# Designing a minibinder for hydrogenase maturation protease

An exposed isoleucine sits on a helix of our target, a hydrogenase maturation protease from Cyanophyceae, in a site that mixes nonpolar and acidic side chains. The binder is a 76-residue helical miniprotein. All structures and binding effects here are computed, and only experiments could confirm them.

Target: MFERSKILIIGYGNTLRGDDGVGYKIAEMIEQWNLDNITSIAVHQLTPDLADKIAQSDTVFFIDAIPIHDINTANIQIKTLSINEKINNLAHHNNPEQLLYLTAAIYQKFPIAYWILVPALNFNFSEEFSLITQNHVNLTLEKIKNMLSIK

Starting binder: MTKEEVKEIALYRLYLGAGVIKFLLDEAEMKIKEAKTDPKVTFEKALRDLKEIARKIKKFSDIMEEVIDEARKAMQ

Folding the sequences together gives this model.
């Protein structure tokens, strides 16, 4: 029998730095969906030990914040990641491409990978920016649901 | 695949796996130092964190054993 696709969500960012925490928060929200085929992990930074969980997935989503200065031009970006030629700095597993390379090299596994960049406002923005940040969070959740065909 | 290629691939995979274990050992050392010096870190929290690190080290050790077994089979 076919099993359903195994989905891994990794939301990352430093919640102590205000504007970096949106990926972390989105992963926490997705964890509350309680879907058997989705594992959602919130971390402050990407680390090389995540390669084990990535290797066990069919599809991985990396959810990160991108700082913005002008809310009128900010859009949620979704990039399909591919493994480029060797990235040789093992000490810096702080981006998704390096982590995918590590996963391929150690496990010989190649999940489909997406990088979702969520606009996030700096600290000291008004409550109006808080509403716009929340709107981007909600839009991101809807985009992920649509990509995964969740109703 | 030649025997030289099997050797190079296997050694590189083992090198990367060992690198992850080294990272995890450094994390464990940091957690131990924090448990000794930071009054906000309870002994129970330190034990939970160290147990998780130990479990991850075991997983990466297991994949290294699998790499070794695969390489030995490929050399036959």
């Amino acid at each position: 029998m076919f099993e359903r696709s195994k989905i891994l969500i990794i939301g990352y960012g430093n919640t102590l730095r205000g504007d970096d925490g949106v990926g972390y928060k989105i992963a926490e929200m997705i964890e509350q969906w309680n879907l058997d085929n989705i594992t959602s992990i919130a971390v402050h930074q990407l680390t090389p030990d995540l390669a084990d969980k990535i290797a066990q997935s069919d599809t991985v989503f990396f959810i990160d914040a991108i700082p913005i200065h002008d809310i009128n031009t900010a859009n949620i970006q979704i990039k399909t990641l591919s493994i480029n030629e060797k990235i040789n700095n093992l000490a810096h597993h702080n981006n998704p491409e390096q982590l995918l390379y590590l996963t391929a090299a150690i496990y010989q596994k190649f999940p489909i990978a997406y990088w979702i960049l969520v606009p996030a406002l700096n600290f000291n923005f008004s409550e109006e920016f808080s509403l716009i940040t929340q709107n981007h969070v909600n839009l991101t959740l809807e985009k992920i649901k649509n990509m995964l065909s969740i109703k | 695949m030649t025997k030289e290629e099997v050797k190079e691939i296997a050694l590189y995979r083992l090198y990367l796996g060992a690198g992850v274990i080294k990272f995890l050992l450094d994390e464990a050392e940091m957690k131990i130092k924090e448990a000794k010096t930071d009054p906000k870190v309870t002994f129970e929290k330190a034990l939970r964190d160290l147990k998780e690190i130990a479990r991850k080290i075991k997983k990466f050790s297991d994949i290294m054993e699998e790499v070794i077994d695969e390489a030995r089979k490929a050399m036959q």

That isoleucine is target Ile106. Each design is compared with the reference, the best binder so far.

## Design 1: Arg13→Gln

Q: Binder Arg13, on helix 1, hydrogen-bonds to the backbone of target Ile106 and rests against Gln108. What happens to binding with Arg13→Gln?

A: Predicted binding deteriorates sharply, and no reliable bound arrangement emerges. Glutamine may be too short to reach that backbone.

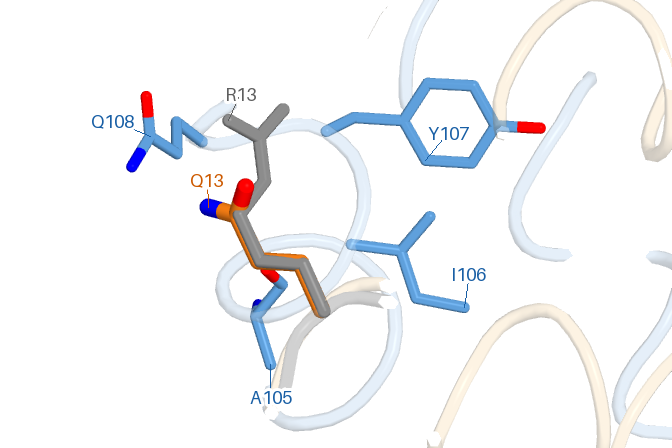
Arg13→Gln on the reference pose (old side chain gray, new orange), with target Ile106 and Gln108 in blue. Each close-up shows one of several predicted models, with close polar atoms joined by dashes; the discussion ignores those that don't recur across predictions.

## Design 2: Arg13→Gln and Lys56→Arg

Q: Binder Lys56, on helix 2, forms a salt bridge with target Asp49. How's binding affected by pairing Lys56→Arg with Arg13→Gln?

A: Very negatively, in the prediction, with no dependable placement. Arg56 keeps the charge, and Gln13 already fails alone, so Gln13 is the likelier cause.

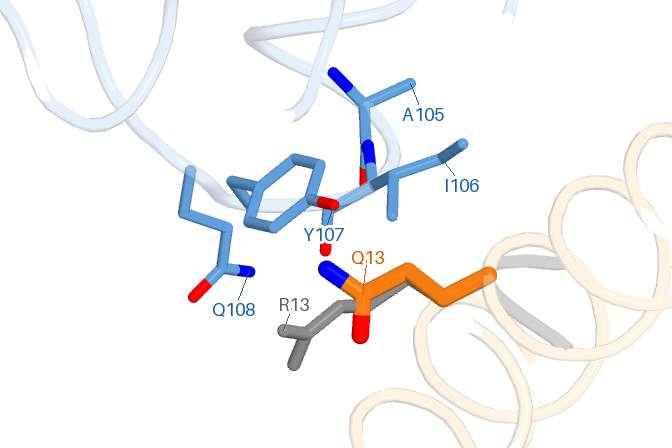
Arg13→Gln overlaid on the reference pose, beside target Ile106 and Gln108.

## Design 3: Tyr12→Leu and Lys73→Glu

Q: Binder Tyr12, on helix 1, hydrogen-bonds to target Tyr101, while binder Lys73, on helix 2, has no lasting target contact. What is the expected effect of Tyr12→Leu with Lys73→Glu?

A: They are expected to enhance binding, and this becomes the reference. Leu12 only grazes target Tyr101 and Glu73 finds no steady partner, so the contacts leave the gain unexplained.

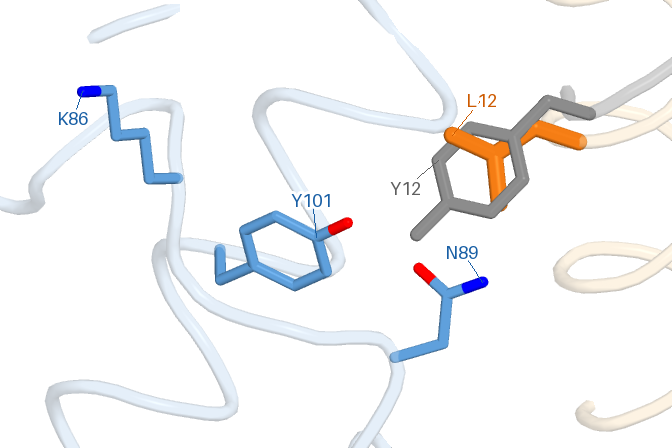
Tyr12→Leu near target Lys86, Asn89 and Tyr101.

## Design 4: Phe23→Val and Phe60→Ser

Q: Binder Phe23, on helix 1, covers target Thr47 and Pro48. Binder Phe60, on helix 2, meets target Asp49, Asp52 and Tyr107. What happens when the binder carries Phe23→Val and Phe60→Ser?

A: Modelled binding deteriorates greatly, and the binder's position becomes uncertain. Losing both rings probably removes too much packing surface.

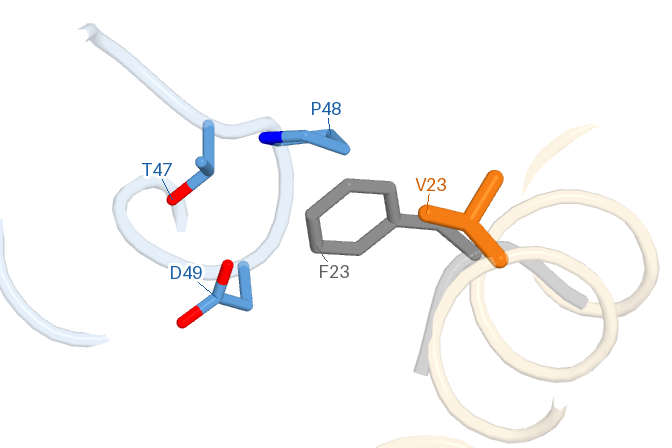
Phe23→Val superimposed on the reference pose, by target Thr47, Pro48 and Asp49.

## Design 5: Phe23→Gly

Q: How's binding affected by Phe23→Gly alone, at that same contact with target Thr47 and Pro48?

A: Very negatively, by computation, with no convincing complex. Aromatic rings stack well on proline, and glycine likely forfeits that packing while loosening the helix.

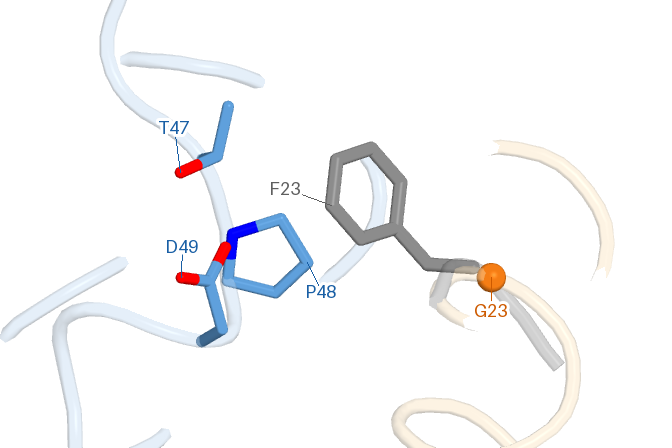
Phe23→Gly on the reference pose, by target Thr47, Pro48 and Asp49.

## Design 6: Gly17→Ile

Q: Binder Gly17, on helix 1, hardly reaches target Ile106. What effect should we expect from Gly17→Ile?

A: It is expected to enhance binding and is carried forward. Ile17 nestles against target Ile106, plausibly filling a nonpolar gap and steadying the helix.

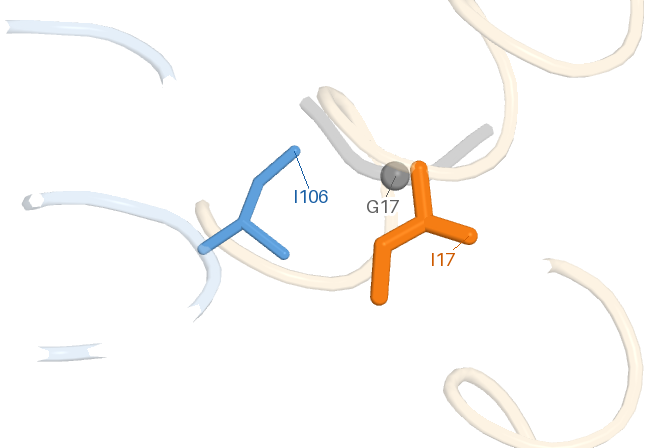
Gly17→Ile facing target Ile106.

## Design 7: Ile63→Leu

Q: Binder Ile63, on helix 2, leans on target Tyr107. What happens to binding with Ile63→Leu?

A: Predicted binding improves, so Leu63 joins the reference. Its partner is still target Tyr107, so no new contact explains the gain. Leucine's shape may suit the helix better.

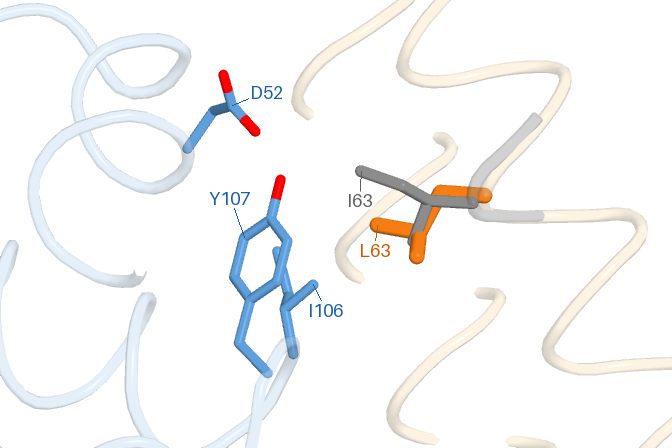
Ile63→Leu among target Asp52, Ile106 and Tyr107.

## Design 8: Leu24→His

Q: Binder Leu24, on helix 1, lies against target Asp49. How's binding affected by Leu24→His?

A: It isn't, really, in the prediction, and Leu24 stays. His24 keeps the contact and adds a hydrogen bond, but binder Val20 loses its packing with target Asp49, as does binder Phe60 with target Asp52. These changes may cancel.

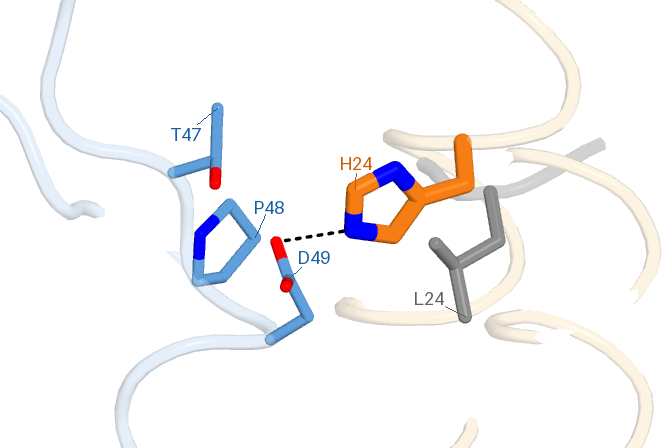
Leu24→His beside target Thr47, Pro48 and Asp49.

## Design 9: Leu24→Lys and Leu63→Phe

Q: These binder leucines touch target Asp49 and Tyr107, respectively. What is the expected effect of Leu24→Lys with Leu63→Phe?

A: They are expected to diminish binding. Lys24 gains a salt bridge to target Asp49, and Phe63 reaches target Ile106 as well as Tyr107. Burying a charge or fitting a ring may cost more than it returns, though neither mutation is isolated.

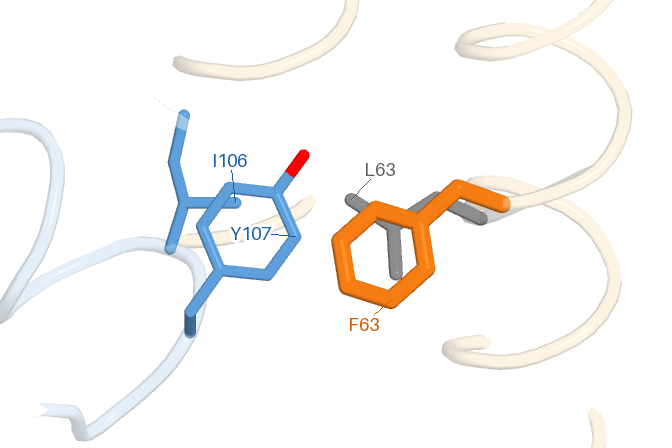
Leu63→Phe against target Ile106 and Tyr107.

## Design 10: Phe23→Ile and Leu63→Ile

Q: Binder Phe23 now contacts target Thr47, Pro48 and His93, while binder Leu63 meets target Tyr107. What happens with Phe23→Ile and Leu63→Ile?

A: Computed binding deteriorates steeply. Ile23 retains only target Pro48, suggesting that it cannot replace a broad ring. Ile63 still touches target Tyr107 but undoes an earlier gain, so both may contribute.

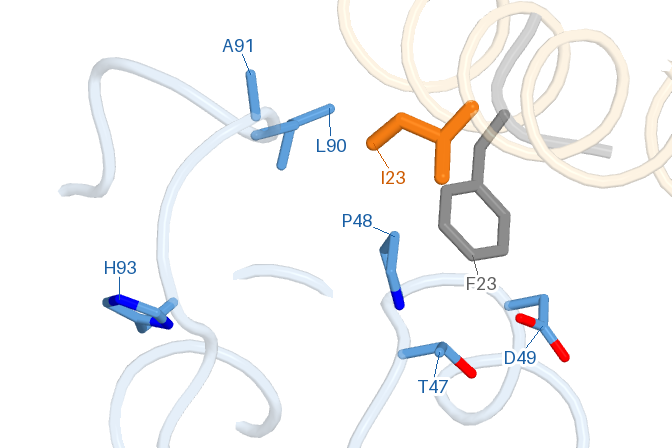
Phe23→Ile near target Thr47, Pro48 and His93.

## Design 11: Val20→Trp

Q: Binder Val20, on helix 1, sits against target Pro48 and Asp49. How's binding affected by Val20→Trp?

A: Very negatively, as modelled, and the binder cannot be placed reliably. Tryptophan is probably too bulky for this close approach.

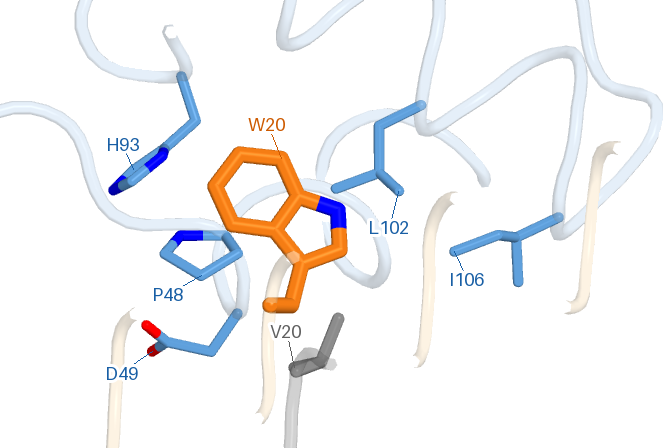
Val20→Trp among target Pro48, Asp49 and Leu102.

## Design 12: Val20→Lys and Lys59→Arg

Q: Binder Lys59, on helix 2, forms a salt bridge with target Asp52. What should we expect from Lys59→Arg together with Val20→Lys, opposite target Pro48 and Asp49?

A: Binding is expected to diminish greatly, with no trustworthy bound structure. Arg59 preserves its charge, so suspicion falls on burying Lys20, although the pair cannot establish that.

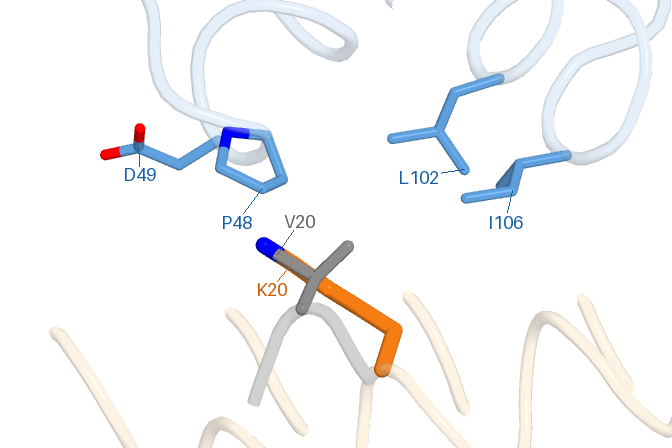
Val20→Lys near target Pro48, Asp49, Leu102 and Ile106.

## Design 13: Leu12→Tyr

Q: Binder Leu12 now just brushes target Leu90. What happens when Leu12→Tyr restores the original residue?

A: Predicted binding stays about level, and the reference keeps Leu12. The hydrogen bond to target Tyr101 returns, while binder Leu16 loses its packing with target Leu90. This hints that Glu73 mattered in Design 3, but it is never tested alone.

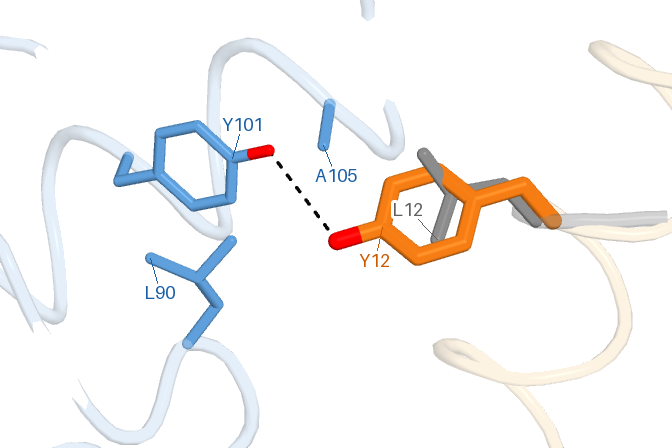
Leu12→Tyr beside target Leu90, Tyr101 and Ala105.

## Design 14: Leu16→Trp

Q: Binder Leu16, on helix 1, tucks among target Leu90, Leu102 and Ile106. How's binding affected by Leu16→Trp?

A: Negatively, the prediction says. Trp16 keeps those partners and adds target Asn88, Tyr101 and Ala105, but binder Lys59 loses packing against target Asp52. The larger ring may shift how the binder sits.

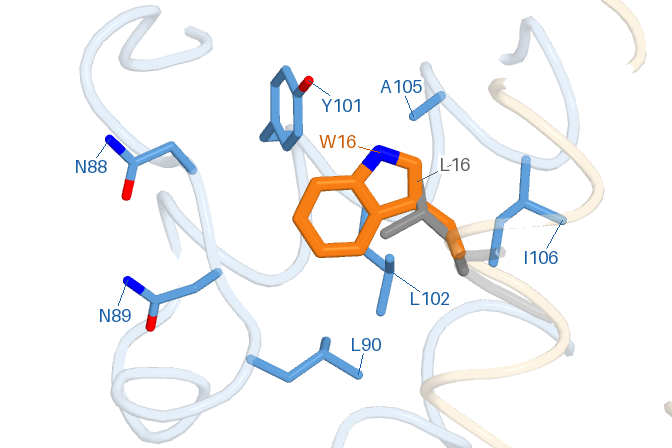
Leu16→Trp amid target Leu90, Tyr101, Leu102 and Ile106.

## Design 15: Ile17→Gln and Val20→Ala

Q: Binder Ile17 contacts target Ile106, and binder Val20 contacts target Pro48 and Asp49. What is the expected effect of Ile17→Gln with Val20→Ala?

A: They are expected to diminish binding severely, leaving no credible complex. Making one side chain polar and shrinking the other probably erodes nonpolar packing, though their shares are unknown.

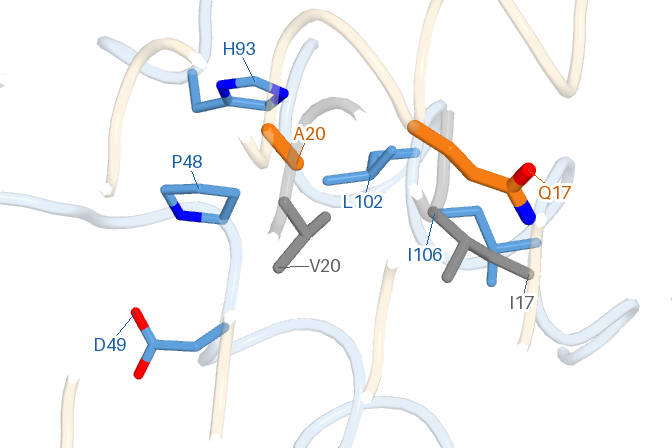
Val20→Ala and Ile17→Gln opposite target Pro48, Asp49 and Ile106.

## Design 16: Arg13→Lys and Phe60→Asn

Q: Binder Arg13 hydrogen-bonds to target Ile106's backbone, and binder Phe60 lies over target Asp49 and Asp52. What happens with Arg13→Lys and Phe60→Asn?

A: Predicted binding deteriorates sharply. Lys13 merely skims target Ala105, Ile106 and Gln108, Asn60 scarcely meets target Tyr107, and binder Lys56 loses packing with target Asp49. Charge alone may not replace arginine's bonding geometry, but the missing ring could also be responsible.

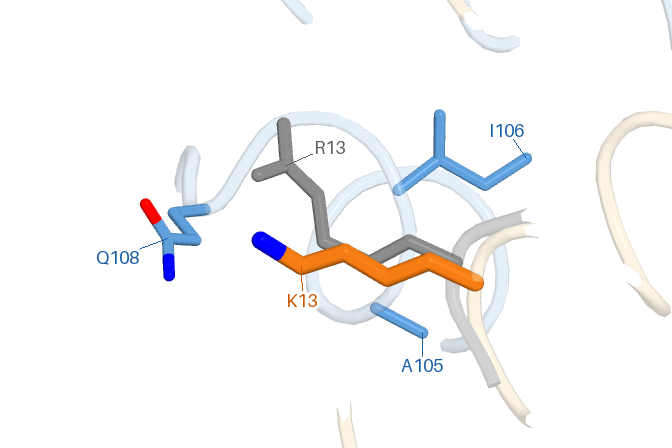
Arg13→Lys beside target Ala105, Ile106 and Gln108.

## What this target wants

The best binder is Design 7, carrying Tyr12→Leu, Gly17→Ile, Ile63→Leu and Lys73→Glu. Its predicted binding is far better than the starting binder's, and its interface is modelled with confidence.

Final binder: MTKEEVKEIALLRLYLIAGVIKFLLDEAEMKIKEAKTDPKVTFEKALRDLKEIARKIKKFSDLMEEVIDEAREAMQ

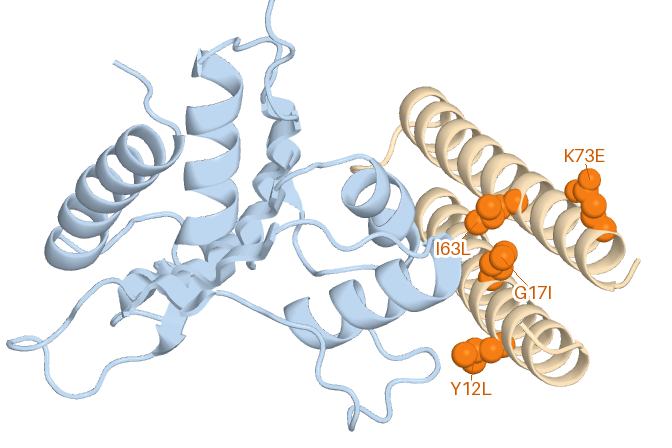
The final complex, with the target pale blue, the binder pale orange and mutated side chains as orange spheres.

On binder helix 1, the predictions favor Arg13 bonding to target Ile106's backbone, with medium-sized nonpolar Leu16 and Ile17 around its side chain. They also favor compact Val20 and aromatic Phe23 against target Pro48. Binder position 12 accepts leucine or tyrosine, and position 24 leucine or histidine.

On helix 2, they favor Leu63 against target Tyr107. Binder Lys56, Lys59 and Phe60 supply positive charge and packing at target Asp49 and Asp52, though none is mutated alone.

The predictions discourage glutamine at binder position 13, tryptophan at 16 or 20, and removing the ring at 23. Less certainly, they argue against polar replacements at 17, 20 and 60. Overall, they favor side chains that fit the available space over those that simply add contacts.